# Mutating a minibinder against a ferritin/DPS domain-containing protein

Target, a ferritin/DPS domain-containing protein from Pseudomonadota: MGQRLLPQNLIELYVHALAIERDAFKRFVELERYMRDVGYDYIADEFERIGREEQEQYEALAIGTAERDLPPLAEWEYAWHYLGPQQPRAEPPKSAREALAIALATERRAQNFYLDVAEHAPDDSVCAFAAEMATDEQRHVQRLEELLAREPLPAKSQDDDAEPVRR

Starting minibinder, 82 residues: PPLSPEERLEREARLLIHYAVFAIKFADIRRAAREAGGSKAEAAEIMIDELRRMLREEDLDEDVRQAAEDYIAGLERKKREQ

This is the structural model for those sequences.
């Protein structure tokens, strides 16, 4: 089992980028549903926006590969191990802050992957592509950080007022 | 005459450089169009027009030409699937 932490060439990086963007899109679809189901429409709308951007990035990358014989995703999953195996939780997040933390972790792992490639790859074109992808991920990180900063820490558990604390 | 496996991989890597450039540009066009209230199809047409202008007006090497033609074909296919 080849345990390569970083792609060695542009073909490997491209396939990793496809998987990262697809998996991020899937994560945001599920996070949106969780927040929508419990009435945090404000947060759900932001997750939908980010998910749409992740889907757009995936589709743009996939257009160039439509007629190409690229390695299957399974051979490249070790990059996703570097990012962490993330599955939707069986239980929904308990608060807006928890959902935002999960979303932020997803984006930061993807950003860190691209930054590591940009810093360590021996090929300038691989570095340049990775740097551009890292820049795209940083926009999502900044948006999520701003949302998280607006969500105060949970109040004490006494919620006998008419409305719960929204996050 | 068929290319060796190594020669084929080198050609694929050269084409992927150009695909990456086109993909980054198209994703930017998509985002800008969406934020301006435009559609996915409008963004695709902008990208296709740009690539067709490039093919018509610039003296491109064969790899760039092939990558641009491939990307246009891919965009046209996606438009039909909507």
């Amino acid at each position: 089992m080849g345990q390569r932490l970083l792609p060695q060439n542009l073909i490997e990086l491209y396939v990793h980028a496809l998987a990262i963007e697809r998996d991020a899109f899937k994560r945001f679809v599920e996070l949106e549903r969780y927040m929508r189901d419990v009435g945090y429409d404000y947060i759900a709308d932001e997750f939908e926006r980010i998910g749409r951007e992740e889907q757009e990035q995936y589709e743009a990358l996939a257009i160039g590969t439509a007629e190409r014989d690229l390695p299957p995703l399974a051979e490249w999953e070790y990059a996703w191990h570097y990012l962490g195996p993330q599955q939707p939780r069986a239980e929904p997040p308990k608060s807006a802050r928890e959902a935002l933390a999960i979303a932020l972790a997803t984006e930061r792992r993807a950003q860190n992957f691209y930054l590591d490639v940009a810093e360590h790859a021996p090929d300038d074109s691989v570095c340049a592509f990775a740097a551009e992808m890292a820049t795209d991920e940083q926009r999502h990180v900044q948006r999520l950080e701003e949302l998280l900063a607006r969500e105060p820490l949970p109040a004490k558990s006494q919620d006998d007022d008419a409305e719960p604390v929204r996050r | 005459p068929p290319l060796s496996p190594e020669e084929r991989l080198e050609r694929e890597a050269r084409l992927l450089i150009h695909y990456a450039v086109f993909a980054i540009k198209f994703a930017d066009i998509r985002r800008a169009a969406r934020e301006a209230g435009g559609s996915k199809a409008e963004a695709a047409e902008i990208m296709i027009d740009e690539l067709r202008r490039m093919l018509r007006e610039e003296d491109l090497d064969e790899d760039v030409r092939q990558a641009a033609e491939d990307y246009i074909a891919g965009l046209e296919r996606k438009k039909r699937e909507q």

The binder's first helix lay across a largely helical site, from the target's hydrophobic Leu10, Ile11, Tyr14 and Phe129, past Ala60 and Leu61, to the acidic Glu53, Glu56 and Glu59. Helix 2 reached target Glu59, and helix 3 met Ile63, Gly64, Glu67 and Arg68.

All structures and binding effects were computed, not measured, and may be mistaken. Each round mutated the incumbent, the best design up to that point.

## 1. Position 31

Glutamate went in place of Arg31, a helix 1 residue that rested against target Arg139 despite their like charges. With this mutation, the binder was predicted to grip the target worse, and the starting design stayed.

Glu31 found no steady partner, and binder Arg34 lost its salt bridge to target Glu53. Another acid may have been unwelcome near the target's glutamates.

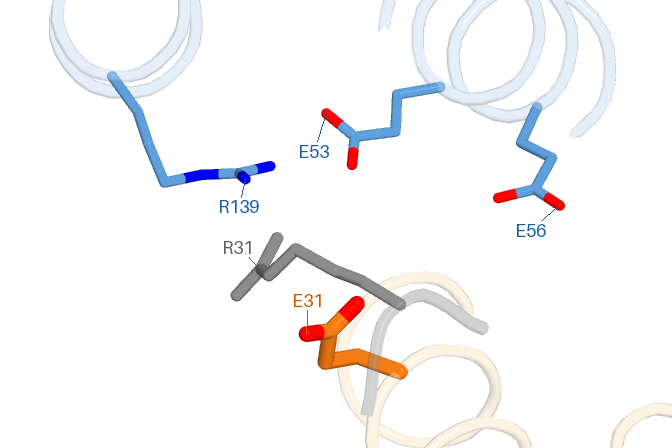
Glutamate (orange) in place of Arg31 (gray), with target Glu53, Glu56 and Arg139 (blue). Dashes in these pictures mark polar contacts in a single prediction; the text counts only contacts that most of the models share.

## 2. Positions 12 and 19

Helix 1 took phenylalanine in place of Glu12 and arginine in place of Tyr19. Glu12 had formed a salt bridge with target Arg68, while Tyr19 had hydrogen-bonded to that arginine and touched target Tyr14 and Gly64. Relative to the incumbent, predicted affinity was sharply lowered, and the pair was dropped.

The binder could no longer be placed reliably on the target. Removing two partners of Arg68 at once may explain this, but neither mutation could be blamed alone.

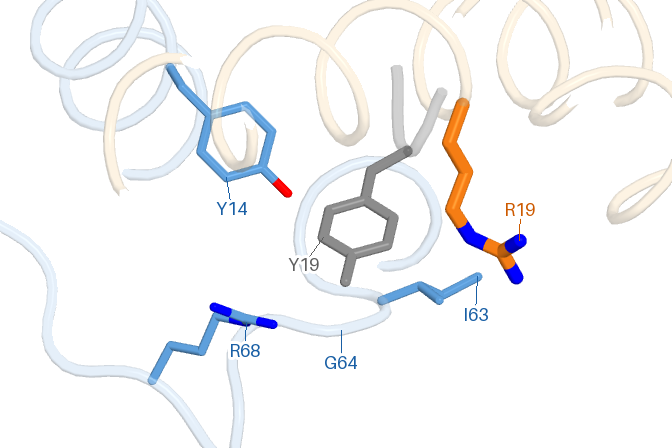
Arginine in place of Tyr19, with target Tyr14, Ile63, Gly64 and Arg68.

## 3. Position 15

This round put aspartate in place of Leu15, which only grazed target Arg68 from helix 1. The mutation tended to worsen modelled binding and was discarded.

Asp15 formed a salt bridge with Arg68, while binder Glu12 lost its own. The binder seemingly traded one bridge for another while accepting a poorer helix former.

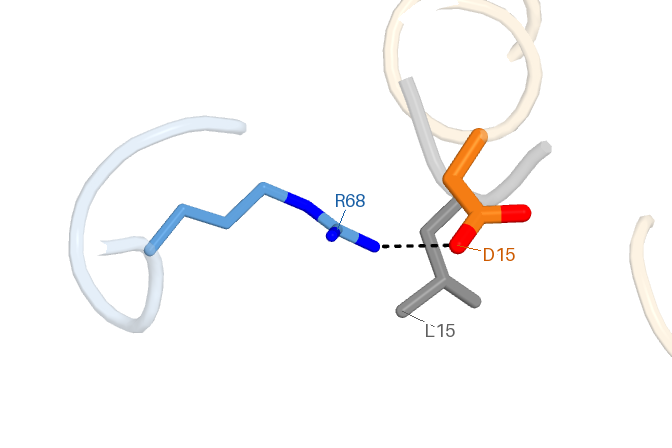
Aspartate in place of Leu15, with target Arg68.

## 4. Positions 24 and 77

The mutations were phenylalanine in place of Ile24, which touched target Phe129 and Glu132 from helix 1, and serine in place of Arg77, which paired with target Glu67 from helix 3. The variant gained predicted affinity and became the incumbent.

Phe24 kept the isoleucine's partners and added target Gln57 and Met133, whereas Ser77 made no lasting contact. The ring's broader packing was the likelier cause, though neither mutation was tested alone.

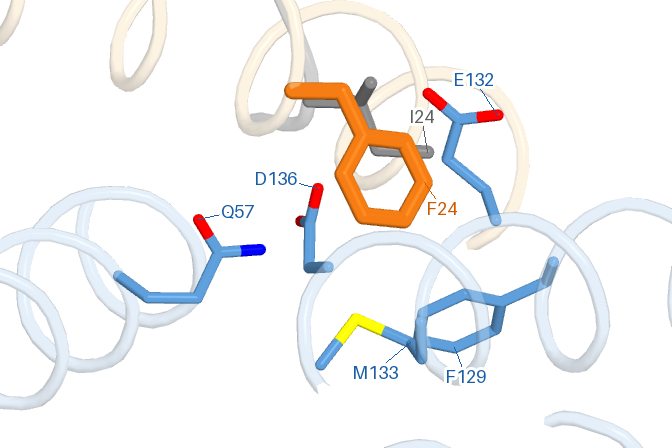
Phenylalanine in place of Ile24, with target Gln57, Phe129, Glu132 and Met133.

## 5. Position 30

Leucine went in place of Arg30, which formed salt bridges from helix 1 to target Glu56 and Glu59. After this mutation, the binder was expected to bind tighter, and Leu30 was carried forward.

The leucine still lay against Glu56, and binder Ala27 and Arg31 gained contacts with target Gln57 and Glu53, respectively. Salt bridges must compete with water, so closer packing plausibly outweighed their loss.

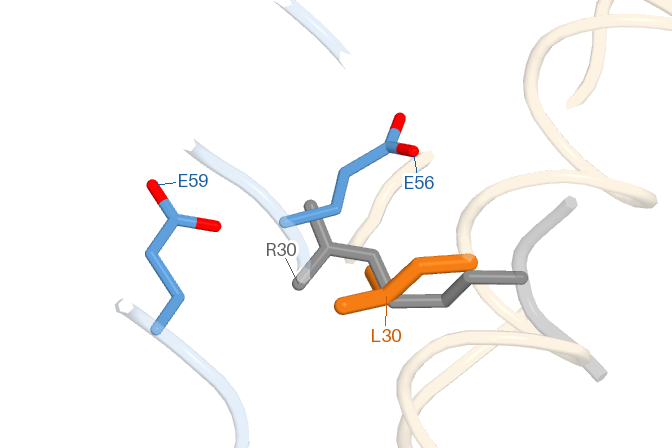
Leucine in place of Arg30, with target Glu56 and Glu59.

## 6. Positions 9 and 40

This round combined threonine in place of Leu9, which met target Ile11 from helix 1, with arginine in place of Lys40, the helix 2 partner of target Glu59. Relative to the incumbent, the variant was predicted to bind about the same, and it was not kept.

Thr9 scarcely reached Ile11, and Arg40 preserved the salt bridge. The leucine's packing apparently mattered little.

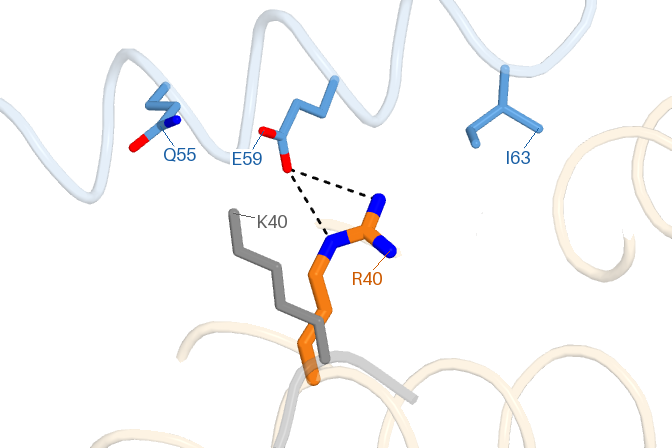
Arginine in place of Lys40, with target Gln55, Glu59 and Ile63.

## 7. Positions 17 and 19

Helix 1 took alanine in place of Ile17, which touched target Leu10, and arginine in place of Tyr19, which contacted target Tyr14, Gly64 and Arg68. With these mutations, the modelled binder gripped the target better and became the incumbent.

Ala17 only brushed target Leu10 and Ser125. Arg19 hydrogen-bonded to the Gly64 backbone and lay against target Ala66, despite the nearby positive charge of Arg68. That bond may have helped, but the credit could not be divided. Arg19 had also featured in round 2, suggesting that the loss there involved Phe12 or the earlier background.

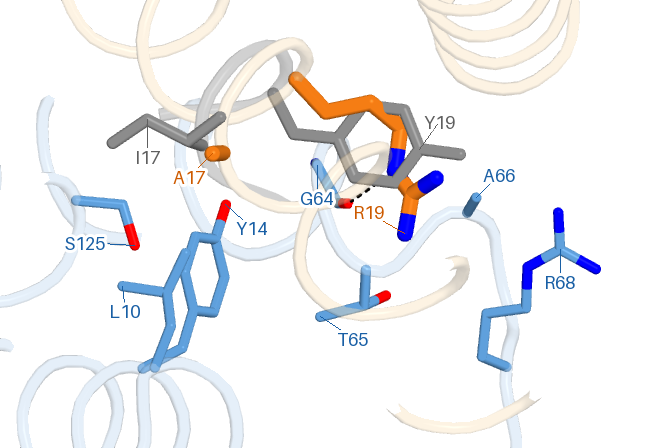
Arginine in place of Tyr19 and alanine in place of Ile17, with target Leu10, Gly64, Ala66, Arg68 and Ser125.

## 8. Position 23

Glutamate went in place of Ala23, whose methyl group sat against target Ala60 and Leu61 from helix 1. Computed affinity fell far below that of the incumbent, which stayed.

No dependable bound arrangement emerged. A close-fitting, nonpolar spot probably had neither room for glutamate nor a partner for its charge.

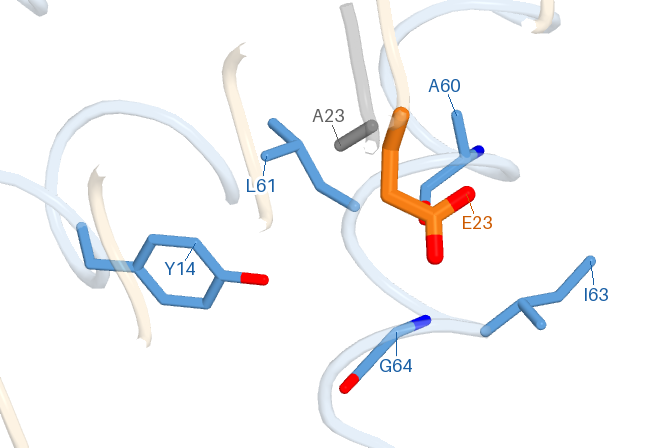
Glutamate in place of Ala23, with target Tyr14, Ala60 and Leu61.

## 9. Position 23

Next came isoleucine in place of Ala23, at the same contact with target Ala60 and Leu61. It tended to worsen predicted binding and was set aside.

Ile23 added target Tyr14, but binder Arg19 shifted its backbone hydrogen bond from target Gly64 to Ile63, and binder Phe24 lost target Gln57. The extra bulk seemed to nudge the helix out of position.

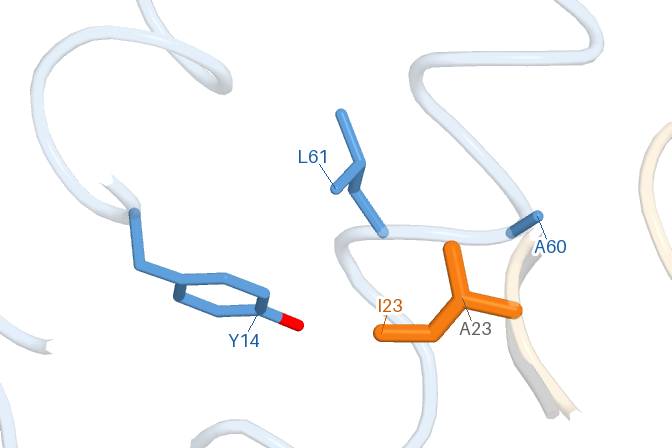
Isoleucine in place of Ala23, with target Tyr14, Ala60 and Leu61.

## 10. Positions 17 and 24

Glutamate went in place of both Ala17, which skimmed target Leu10 and Ser125, and Phe24, which covered target Gln57, Phe129, Glu132 and Met133. The variant lost a great deal of predicted affinity and was dropped.

Glu17 touched Leu10, while Glu24 retained only Glu132, itself an acid. Lost aromatic packing and charge beside hydrophobic surface could both have contributed.

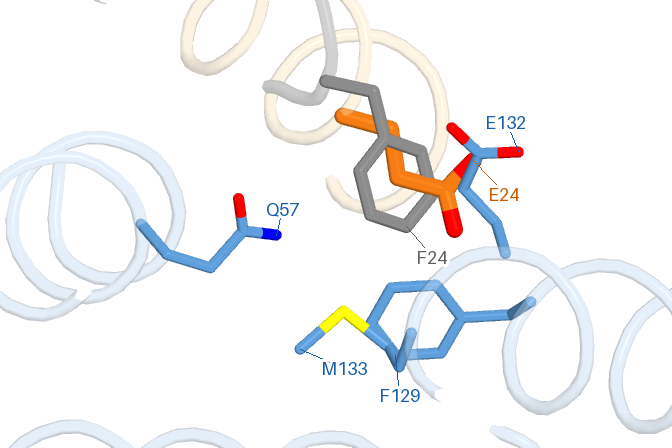
Glutamate in place of Phe24, with target Gln57, Phe129, Glu132 and Met133.

## 11. Positions 24 and 71

The mutations were leucine in place of Phe24, on the patch around target Phe129, and asparagine in place of Tyr71. From helix 3, that tyrosine had hydrogen-bonded to the target's Ala60 backbone and rested on Ile63 and Gly64. Afterwards the binder was expected to bind far more loosely, so the incumbent stood.

Leu24 missed target Gln57 and Met133, and Asn71 hardly reached Ile63 and Gly64. Shrinking both aromatics probably left gaps, though their separate costs were unknown.

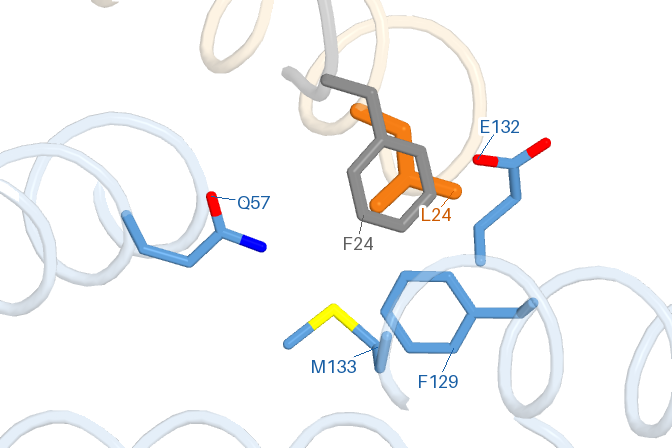
Leucine in place of Phe24, with target Gln57, Phe129, Glu132 and Met133.

## 12. Positions 30 and 40

This round put glutamine in place of Leu30, which lay on target Glu56, and leucine in place of Lys40, which paired with target Glu59. Relative to the incumbent, the variant was predicted to bind worse and was discarded.

Gln30 added a hydrogen bond to the Glu56 backbone, but Leu40 had no stable contact and binder Arg31 left target Glu53. Either the more polar residue at 30 or the missing salt bridge might have been responsible.

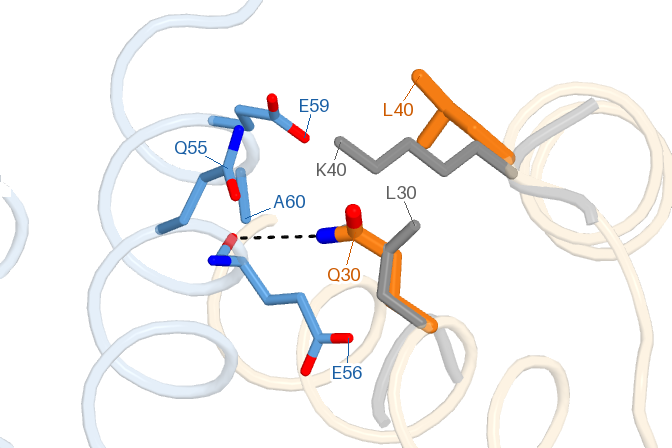
Glutamine in place of Leu30 and leucine in place of Lys40, with target Glu56 and Glu59.

## 13. Positions 19 and 30

Alanine went in place of Arg19, the partner of target Gly64 and Ala66, and tryptophan in place of Leu30, beside target Glu56. With these mutations, the modelled binder gripped the target about the same, and the incumbent remained.

Ala19 touched Gly64 without the hydrogen bond, while Trp30 spread over target Glu56 and Glu59. Either the arginine was dispensable or the larger ring made up for it.

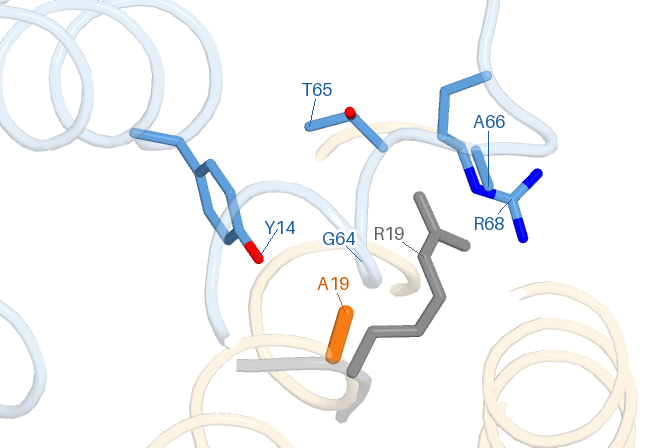
Alanine in place of Arg19, with target Gly64, Ala66 and Arg68.

## 14. Positions 9 and 40

The mutations were tyrosine in place of Leu9, by then only lightly touching target Ile11, and leucine in place of Lys40, still paired with target Glu59. Predicted affinity was neither clearly raised nor lowered, and neither mutation was kept.

Tyr9 hydrogen-bonded to target Asn9 and leaned on Ile11, while Leu40 again gave up the salt bridge. This pointed toward Gln30 as the liability in round 12, unless Tyr9 was offsetting a loss here.

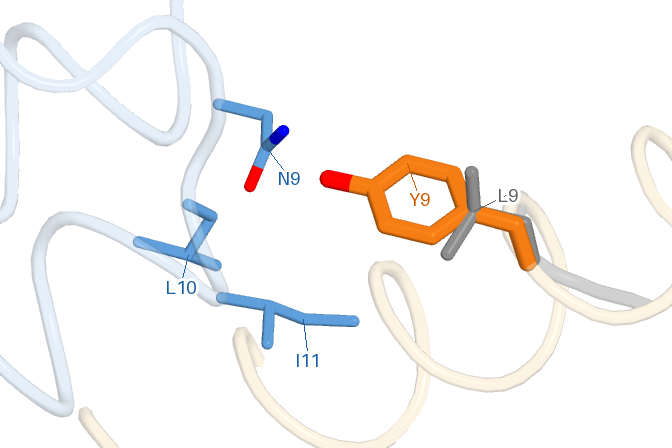
Tyrosine in place of Leu9, with target Asn9, Leu10 and Ile11.

## 15. Positions 23 and 34

Helix 1 took threonine in place of Ala23, against target Ala60 and Leu61, and valine in place of Arg34, which touched target Arg52 and formed a salt bridge with Glu56. The pair greatly worsened computed binding and was dropped.

Thr23 hydrogen-bonded to target Tyr14 and the Ala60 backbone, yet binder Phe24 and Ala27 both lost target Gln57. Val34 kept only Arg52. A branched residue at 23 may again have displaced the helix, with the lost bridge possibly adding to the cost.

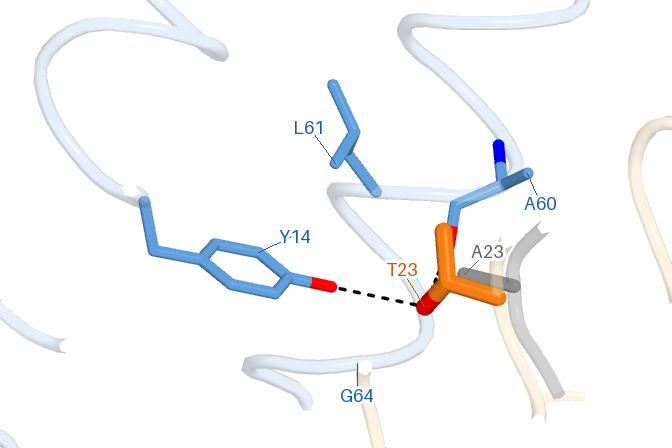
Threonine in place of Ala23, with target Tyr14, Ala60, Leu61 and Gly64.

## The resulting design

The best design overall came from round 7: PPLSPEERLEREARLLAHRAVFAFKFADILRAAREAGGSKAEAAEIMIDELRRMLREEDLDEDVRQAAEDYIAGLESKKREQ

It carried Ala17, Arg19, Phe24, Leu30 and Ser77, and was predicted to bind far better than the start, with a confidently modelled interface.

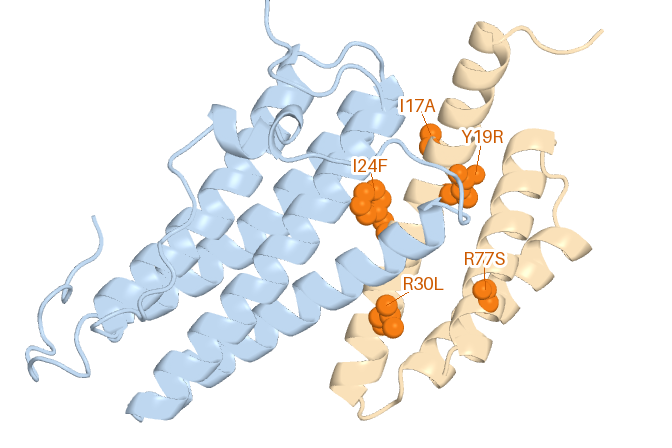
The final complex, with the target pale blue, the binder pale orange and side chains that differ from the start as orange spheres.

## What this target wants

The predictions favored a very small side chain at binder position 23, against target Ala60 and Leu61, and an aromatic one at 24, spanning target Gln57, Phe129, Glu132 and Met133. At 30 they favored leucine over arginine despite the neighboring acids, and tolerated tryptophan in a paired mutation. Binder Tyr71 and Arg34 appeared worth keeping, although each was replaced only alongside another residue. Binder Leu16 covered target Leu10, Ile11 and Tyr14 but was never varied, while positions 9, 19 and 40 allowed some latitude, depending on the accompanying mutation.

The predictions disfavored bulk or charge at 23, shrinking 24 and 71 together, and acids at 15, at 31, or at 17 and 24 together. Overall, they favored a close fit along helix 1 over new hydrogen bonds or salt bridges that came at the expense of existing contacts.